# Fitting a minibinder to ribosomal silencing factor RsfS

The binder covers a surface of RsfS where strands meet helices and loops, mixing aromatic and aliphatic side chains with acidic ones. It is an 84-residue minibinder that makes most of its contacts through helix 1. Every structure and outcome here comes from computation, not experiment.

Target sequence: MNIQAAATASKTSPDQNGEVKESSEMLLNCIIKSLSENKAEDITTIDLRGRTSIGDYMVVASGRSTRQVSSISQKLVDILKTELGRISKVEGKDAGDWVLIDTGDVIVHVFRPEVREFYQVEKMWTPMDQK

Starting binder: SLKGLSREERIAYVKRLLNLGLPDYLYMFKLMGIDMTPEELVEEVRENFDEVAEELAERLPEIDIDEIRDAIREWLEEEARKRQ

A model of the two together, with the target as the first chain:
Amino acid sequence: MNIQAAATASKTSPDQNGEVKESSEMLLNCIIKSLSENKAEDITTIDLRGRTSIGDYMVVASGRSTRQVSSISQKLVDILKTELGRISKVEGKDAGDWVLIDTGDVIVHVFRPEVREFYQVEKMWTPMDQK
Amino acid sequence: SLKGLSREERIAYVKRLLNLGLPDYLYMFKLMGIDMTPEELVEEVRENFDEVAEELAERLPEIDIDEIRDAIREWLEEEARKRQ
């Protein structure tokens, strides 16, 4: 994933379109930047293209406490709305053990580490024939 | 994080994990085109009890498989009560 390429590819005025669907790499980069700045750990990206039509990428990350998981998740939701005009669908935010954030092109999971090891959601996307 | 827990605390820990992931797991299935109710997911766990227990024991090596089995059994009983 190349942050420099995403920055240089943005020739058009950001004001011309409210949403930029074709920029799933730009969305991914924004997501990774937000997770990193808010101290998410073990950030892993899975390329879903060619495997399933649900999205282009999956991102999995960890937070050390339920409070941190919730904070990381809320800040991501807020920045995507503020900077990209993108509204996310969120599951599990109140409990803070596993938050699923569906941004459309990118599916983000923020876990407590022990919950991440328990569910191992990365395994769900290994075979293309899972229905 | 599991050291120092009693047997009952380890069982409760596994049950807590089973409960907390349910809505997120169902949402991921929905994204894959698999509409599954909570009841159907619970039934899949019941029908595949031995496989589920063995897989969880590999993921949680500090918890004995008999504790894993007890946790799943108790969780299944609690989910069945929610449907009454």

Each mutant is made from, and compared with, the best design so far, called the reference. All mutations are in the binder.

## 1. P23Y and R59T

Binder P23 in helix 1 grazes target E91, while R59 in helix 2 hydrogen-bonds to the backbone of target F118 and touches Q120. Is it true that P23Y with R59T leaves predicted binding unaffected?

Prediction: No, computed binding drops, and the reference stays. No reliable pose emerges, but threonine is probably too short to keep arginine's hydrogen bond.

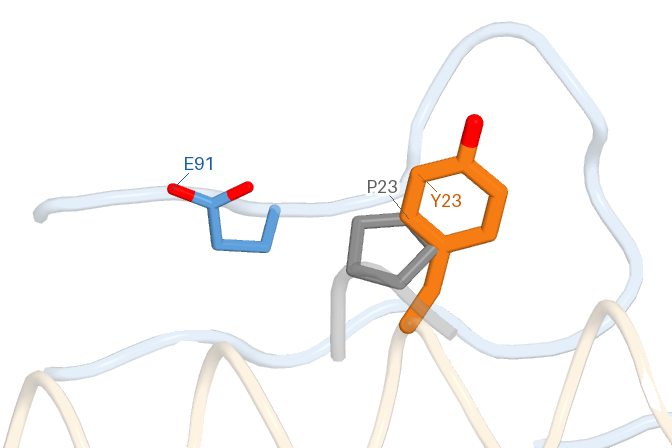
P23Y overlaid on the reference pose near target E91, with the old side chain gray, the new one orange and target residues blue. Here and below, any dashes link polar atoms that lie close in one sampled model; the description keeps to bonds found in a majority of the models.

## 2. Y13Q, L20F and R59F

In helix 1, Y13 touches target E114 and L20 touches target D97; binder R59 bonds to target F118. Do Y13Q, L20F and R59F hurt or help modelled binding?

Prediction: They hurt it greatly. The pose is uncertain, although phenylalanine at 59 cannot supply a side-chain hydrogen bond, which may contribute.

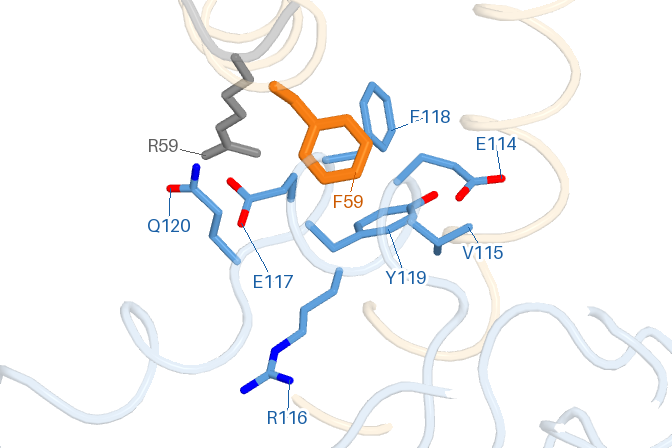
R59F overlaid on the reference pose near target F118, Y119 and Q120.

## 3. Y27E and E55D

Y27 in helix 1 lies against target E91 and L100 and hydrogen-bonds to D102. E55 in helix 2 makes no lasting contact. Does the Y27E, E55D mutant lose predicted affinity?

Prediction: Yes, some affinity is expected to go. There is no dependable pose, but glutamate would put negative charge near two target acids, a plausible penalty.

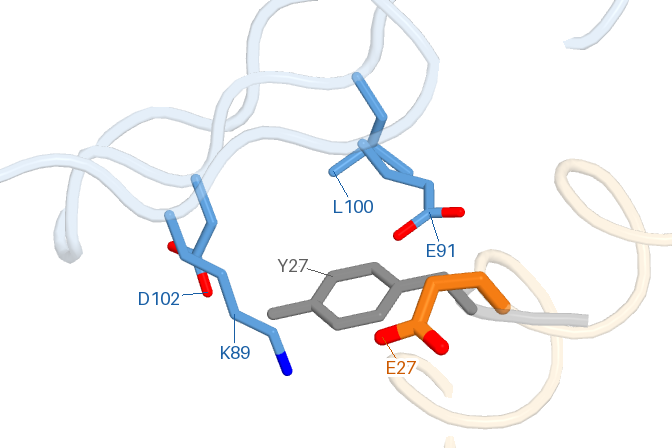
Y27E with target K89, E91, L100 and D102.

## 4. Y13T, M28Q and F29I

In helix 1, M28 nestles among target W98, L100, H109, V121 and M124. Binder Y13 touches target E114, and F29 has no steady partner. Do Y13T, M28Q and F29I undermine what the reference does well?

Prediction: Yes, the mutant fares worse. Its placement is unresolved; a polar amide may suit methionine's largely nonpolar surroundings poorly.

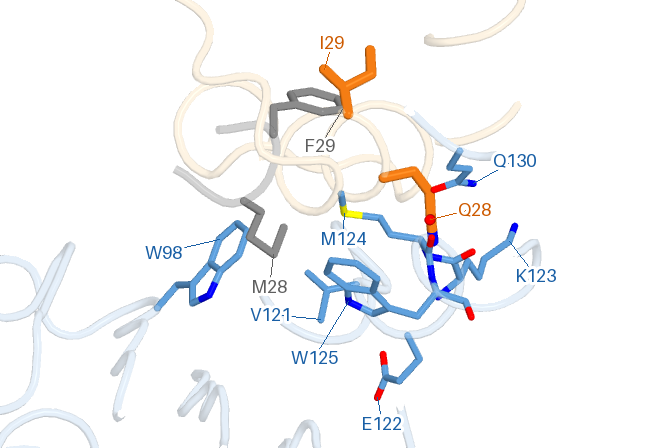
M28Q and F29I overlaid on the reference pose near target W98, V121 and M124.

## 5. D24M and Y25F

In helix 1, D24 touches target W98 and the like-charged E91, while Y25 meets target W98 and Y119. Do D24M and Y25F weaken or strengthen the modelled association?

Prediction: They strengthen it, and this mutant becomes the reference. M24 keeps both partners and adds target L100, while F25 keeps tyrosine's contacts. Other contacts come and go, but relieving charge repulsion and covering more nonpolar surface are likely reasons.

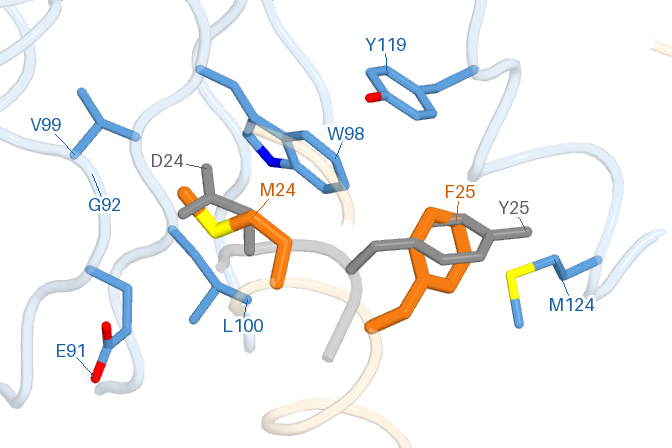
D24M and Y25F with target E91, W98, L100 and Y119.

## 6. F25N, L56F and L60F

Binder F25 rests on target W98 and Y119. L56 in helix 2 and L60 in the following loop both touch target F118. Are F25N, L56F and L60F harmful or helpful to the complex?

Prediction: Very harmful. No trustworthy pose results, so either losing the ring at 25 or crowding target F118 could be responsible.

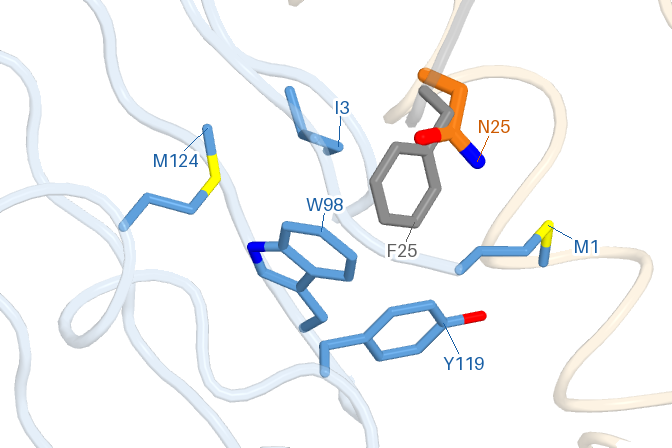
F25N with target W98, Y119 and M124.

## 7. F25N and R59L

Binder F25 meets target W98 and Y119, and R59 now hydrogen-bonds to the target backbone at F118 and Y119. Is it true that F25N with R59L leaves predicted binding unaffected?

Prediction: No, computed binding falls sharply, with no settled pose. Both F25N mutants fare badly, suggesting that the ring matters, though neither tests it alone.

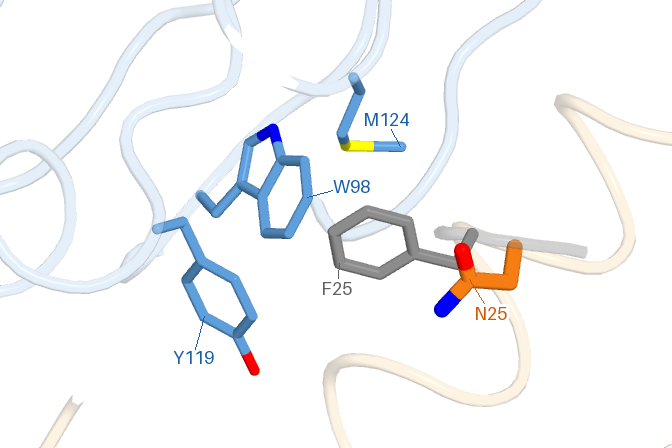
F25N beside target W98, Y119 and M124.

## 8. G21Y and L60F

The backbone of G21 in helix 1 hydrogen-bonds to target Y119, and binder L60 touches target F118. Do G21Y and L60F hurt or help modelled binding?

Prediction: They hurt it severely. The geometry is uncertain, but glycine may permit a close approach that tyrosine blocks. L60F could also contribute.

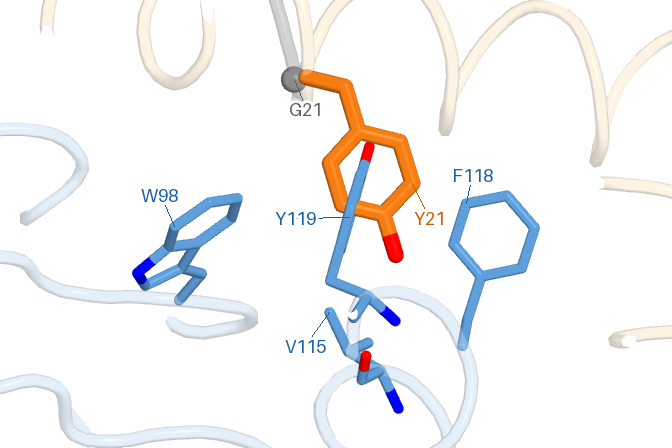
G21Y overlaid on the reference pose near target W98, V115, F118 and Y119.

## 9. M24K and M32L

In helix 1, M24 contacts target E91, W98 and L100, and M32 contacts target I54 and W125. Does the M24K, M32L mutant lose predicted affinity?

Prediction: No, it gains a great deal of computed affinity and becomes the reference. K24 retains those partners and hydrogen-bonds to the backbone of target W98; L32 keeps only I54. Lysine's positive charge may also suit nearby E91, although the two mutations cannot be credited separately.

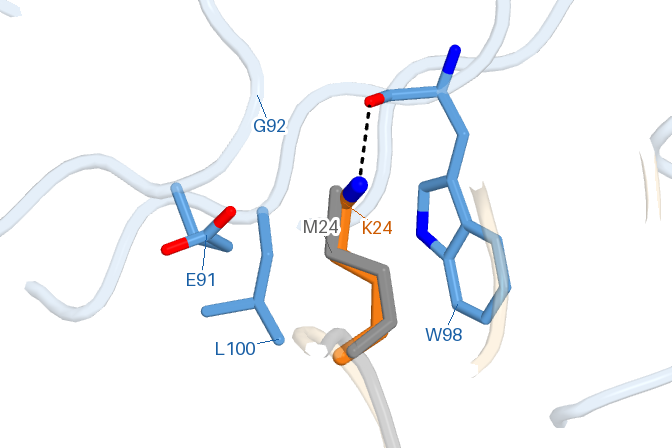
M24K with target E91, G92, W98 and L100.

## 10. L20F and L60I

Binder L20 lies against target D97, and L60 against target F118. Do L20F and L60I undermine what the reference does well?

Prediction: Yes, substantially. F20 keeps target D97 and adds A95, while I60 still touches F118. These contacts do not explain the decline.

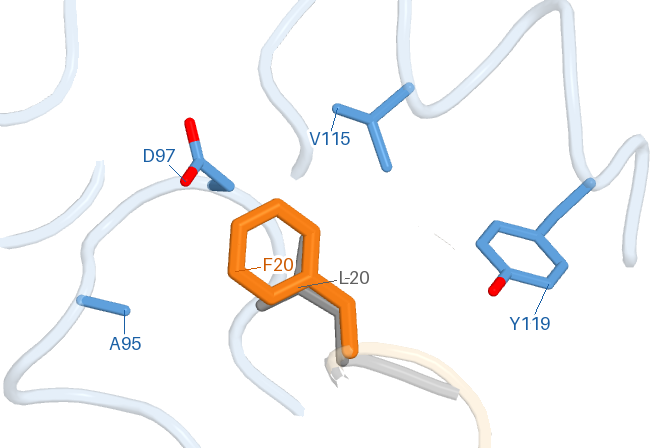
L20F with target A95, D97, V115 and Y119.

## 11. K24Y and M28F

Binder K24 touches target E91, W98 and L100 and bonds to the W98 backbone. Binder M28 also meets W98. Do K24Y and M28F weaken or strengthen the modelled association?

Prediction: They weaken it greatly. No reliable pose is available; two new rings may crowd target W98, and lysine's charge is gone.

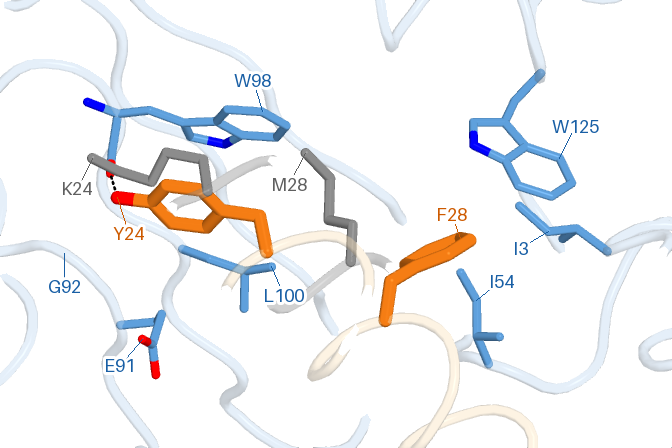
K24Y and M28F with target E91, W98, L100 and W125.

## 12. L20V, K24M and L56F

Binder L20 touches target D97, K24 engages target E91, W98 and L100, and L56 touches target F118. Are L20V, K24M and L56F harmful or helpful to the complex?

Prediction: Helpful, and all three carry forward into the new reference. The pose shifts: V20 reaches target D97, W98, V115 and Y119, M24 sits among target W98, F111, Y119 and V121, and F56 stays on F118. Broader nonpolar packing may outweigh the lost hydrogen bond. Since swaps in both directions between methionine and lysine accompany gains, the preference at 24 may depend on its neighbours.

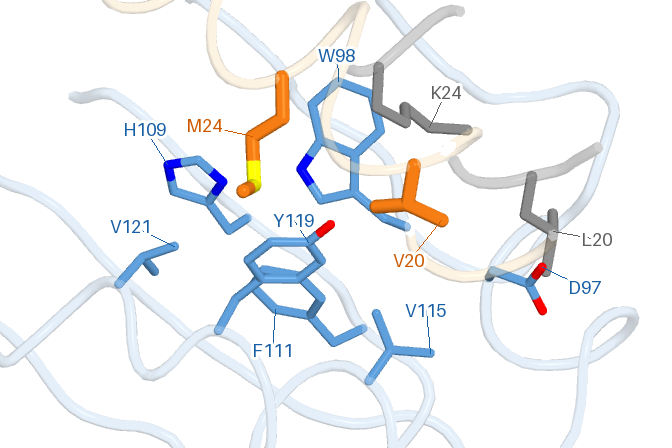
K24M and L20V with target D97, W98, F111, V115 and Y119.

## 13. L17Y, M24I and M28N

L17 in helix 1 touches target V115 and F118, and its backbone bonds to Y119. Binder M24 contacts target W98, F111, Y119 and V121, while M28 now meets target W125. Is it true that L17Y, M24I and M28N leave predicted binding unaffected?

Prediction: No, computed binding drops steeply. Y17 adds packing against target Y119, and N28 touches target M124 and hydrogen-bonds to W125, but I24 loses V121. Binder Y13, V20 and F25 also lose contacts, so the new interactions may not repay the disturbed packing.

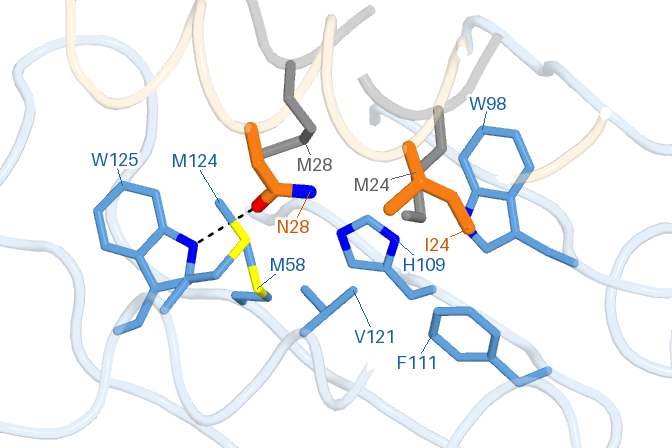
M24I and M28N with target W98, F111, V121, M124 and W125.

## 14. L32V, E44R and R59A

Binder L32 spans target I54 and W125, R59 bonds to the target F118 backbone, and E44 in helix 2 has no steady partner. Do L32V, E44R and R59A hurt or help modelled binding?

Prediction: They hurt it. V32 loses target I54, A59 touches F118 without the hydrogen bond, and R44 remains unengaged. The shorter side chains probably lack the necessary reach.

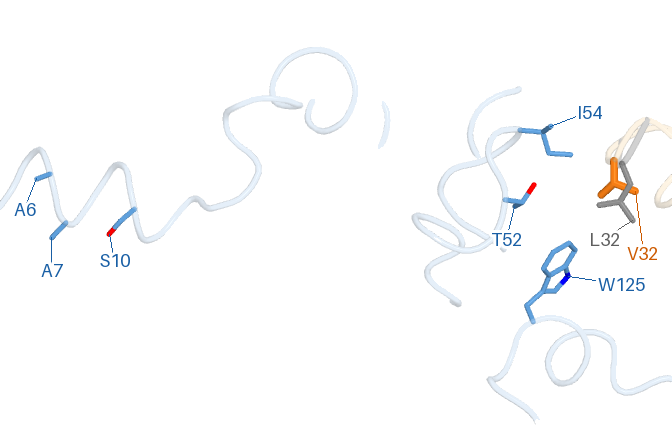
L32V with target T52, I54 and W125.

## 15. Y27K, L31Y and E44F

Binder Y27 covers target E91 and L100 and bonds to D102. L31 in helix 1 touches target I54 and I107, while binder E44 is unengaged. Does the Y27K, L31Y, E44F mutant lose predicted affinity?

Prediction: Yes, a large loss is expected. K27 retains only target L100, Y31 keeps its partners and bonds to D102, and F44 finds no steady contact. Losing the ring at 27, along with some of binder V20's packing, may outweigh the new contacts.

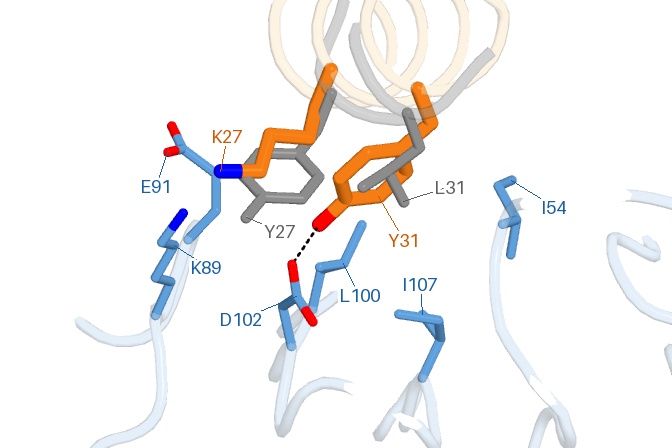
L31Y and Y27K with target I54, E91, L100, D102 and I107.

## 16. V20I and L32M

Binder V20 contacts target D97, W98, V115 and Y119, and L32 contacts target I54 and W125. Do V20I and L32M undermine what the reference does well?

Prediction: No, the mutant roughly keeps pace, and the reference stays. I20 loses only target Y119, and M32 keeps both partners. These conservative exchanges seem to preserve most of the packing.

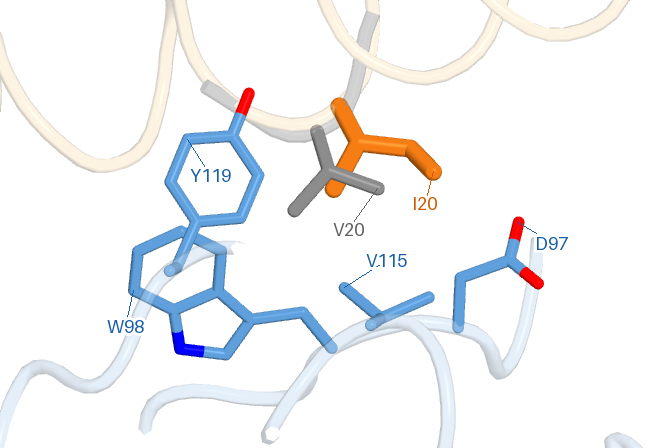
V20I with target D97, W98, V115 and Y119.

## What RsfS wants from a binder

The best design is mutant 12, predicted to bind far better than the start. It carries L20V, D24M, Y25F, M32L and L56F.

Final sequence: SLKGLSREERIAYVKRLLNVGLPMFLYMFKLLGIDMTPEELVEEVRENFDEVAEEFAERLPEIDIDEIRDAIREWLEEEARKRQ

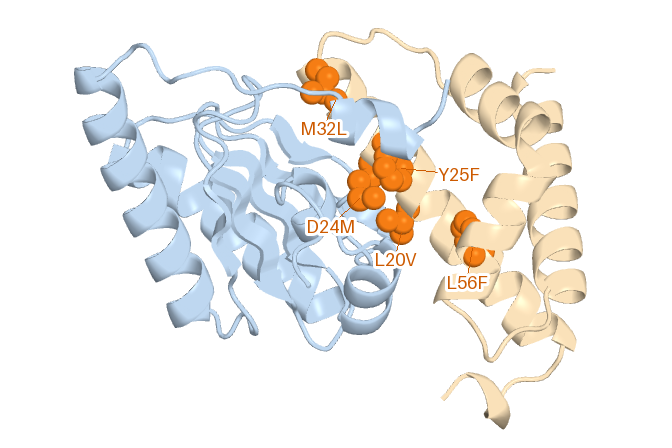
The final complex, with the target pale blue, the binder pale orange and side chains that differ from the start as orange spheres.

Because every mutant combines mutations, preferences at single positions are inferences. The predictions favor a largely nonpolar face on helix 1 around target W98 and Y119: leucine at 17, valine or isoleucine at 20, glycine at 21 and an aromatic ring at 25. Position 24 suits a long, flexible side chain, methionine in the final pose or lysine when it lies near target E91.

Further along, they favor tyrosine at 27 to bond with target D102, methionine at 28, leucine at 31, and leucine or methionine at 32 against target I54 and W125. Around target F118, they favor leucine or phenylalanine at binder position 56, arginine at 59 for its hydrogen bond to the target backbone, and leucine at 60.

The predictions argue against acids facing target E91 and D102, bulky rings at binder positions 20 and 21, polar amides at 25 and 28, and giving up the arginine at 59.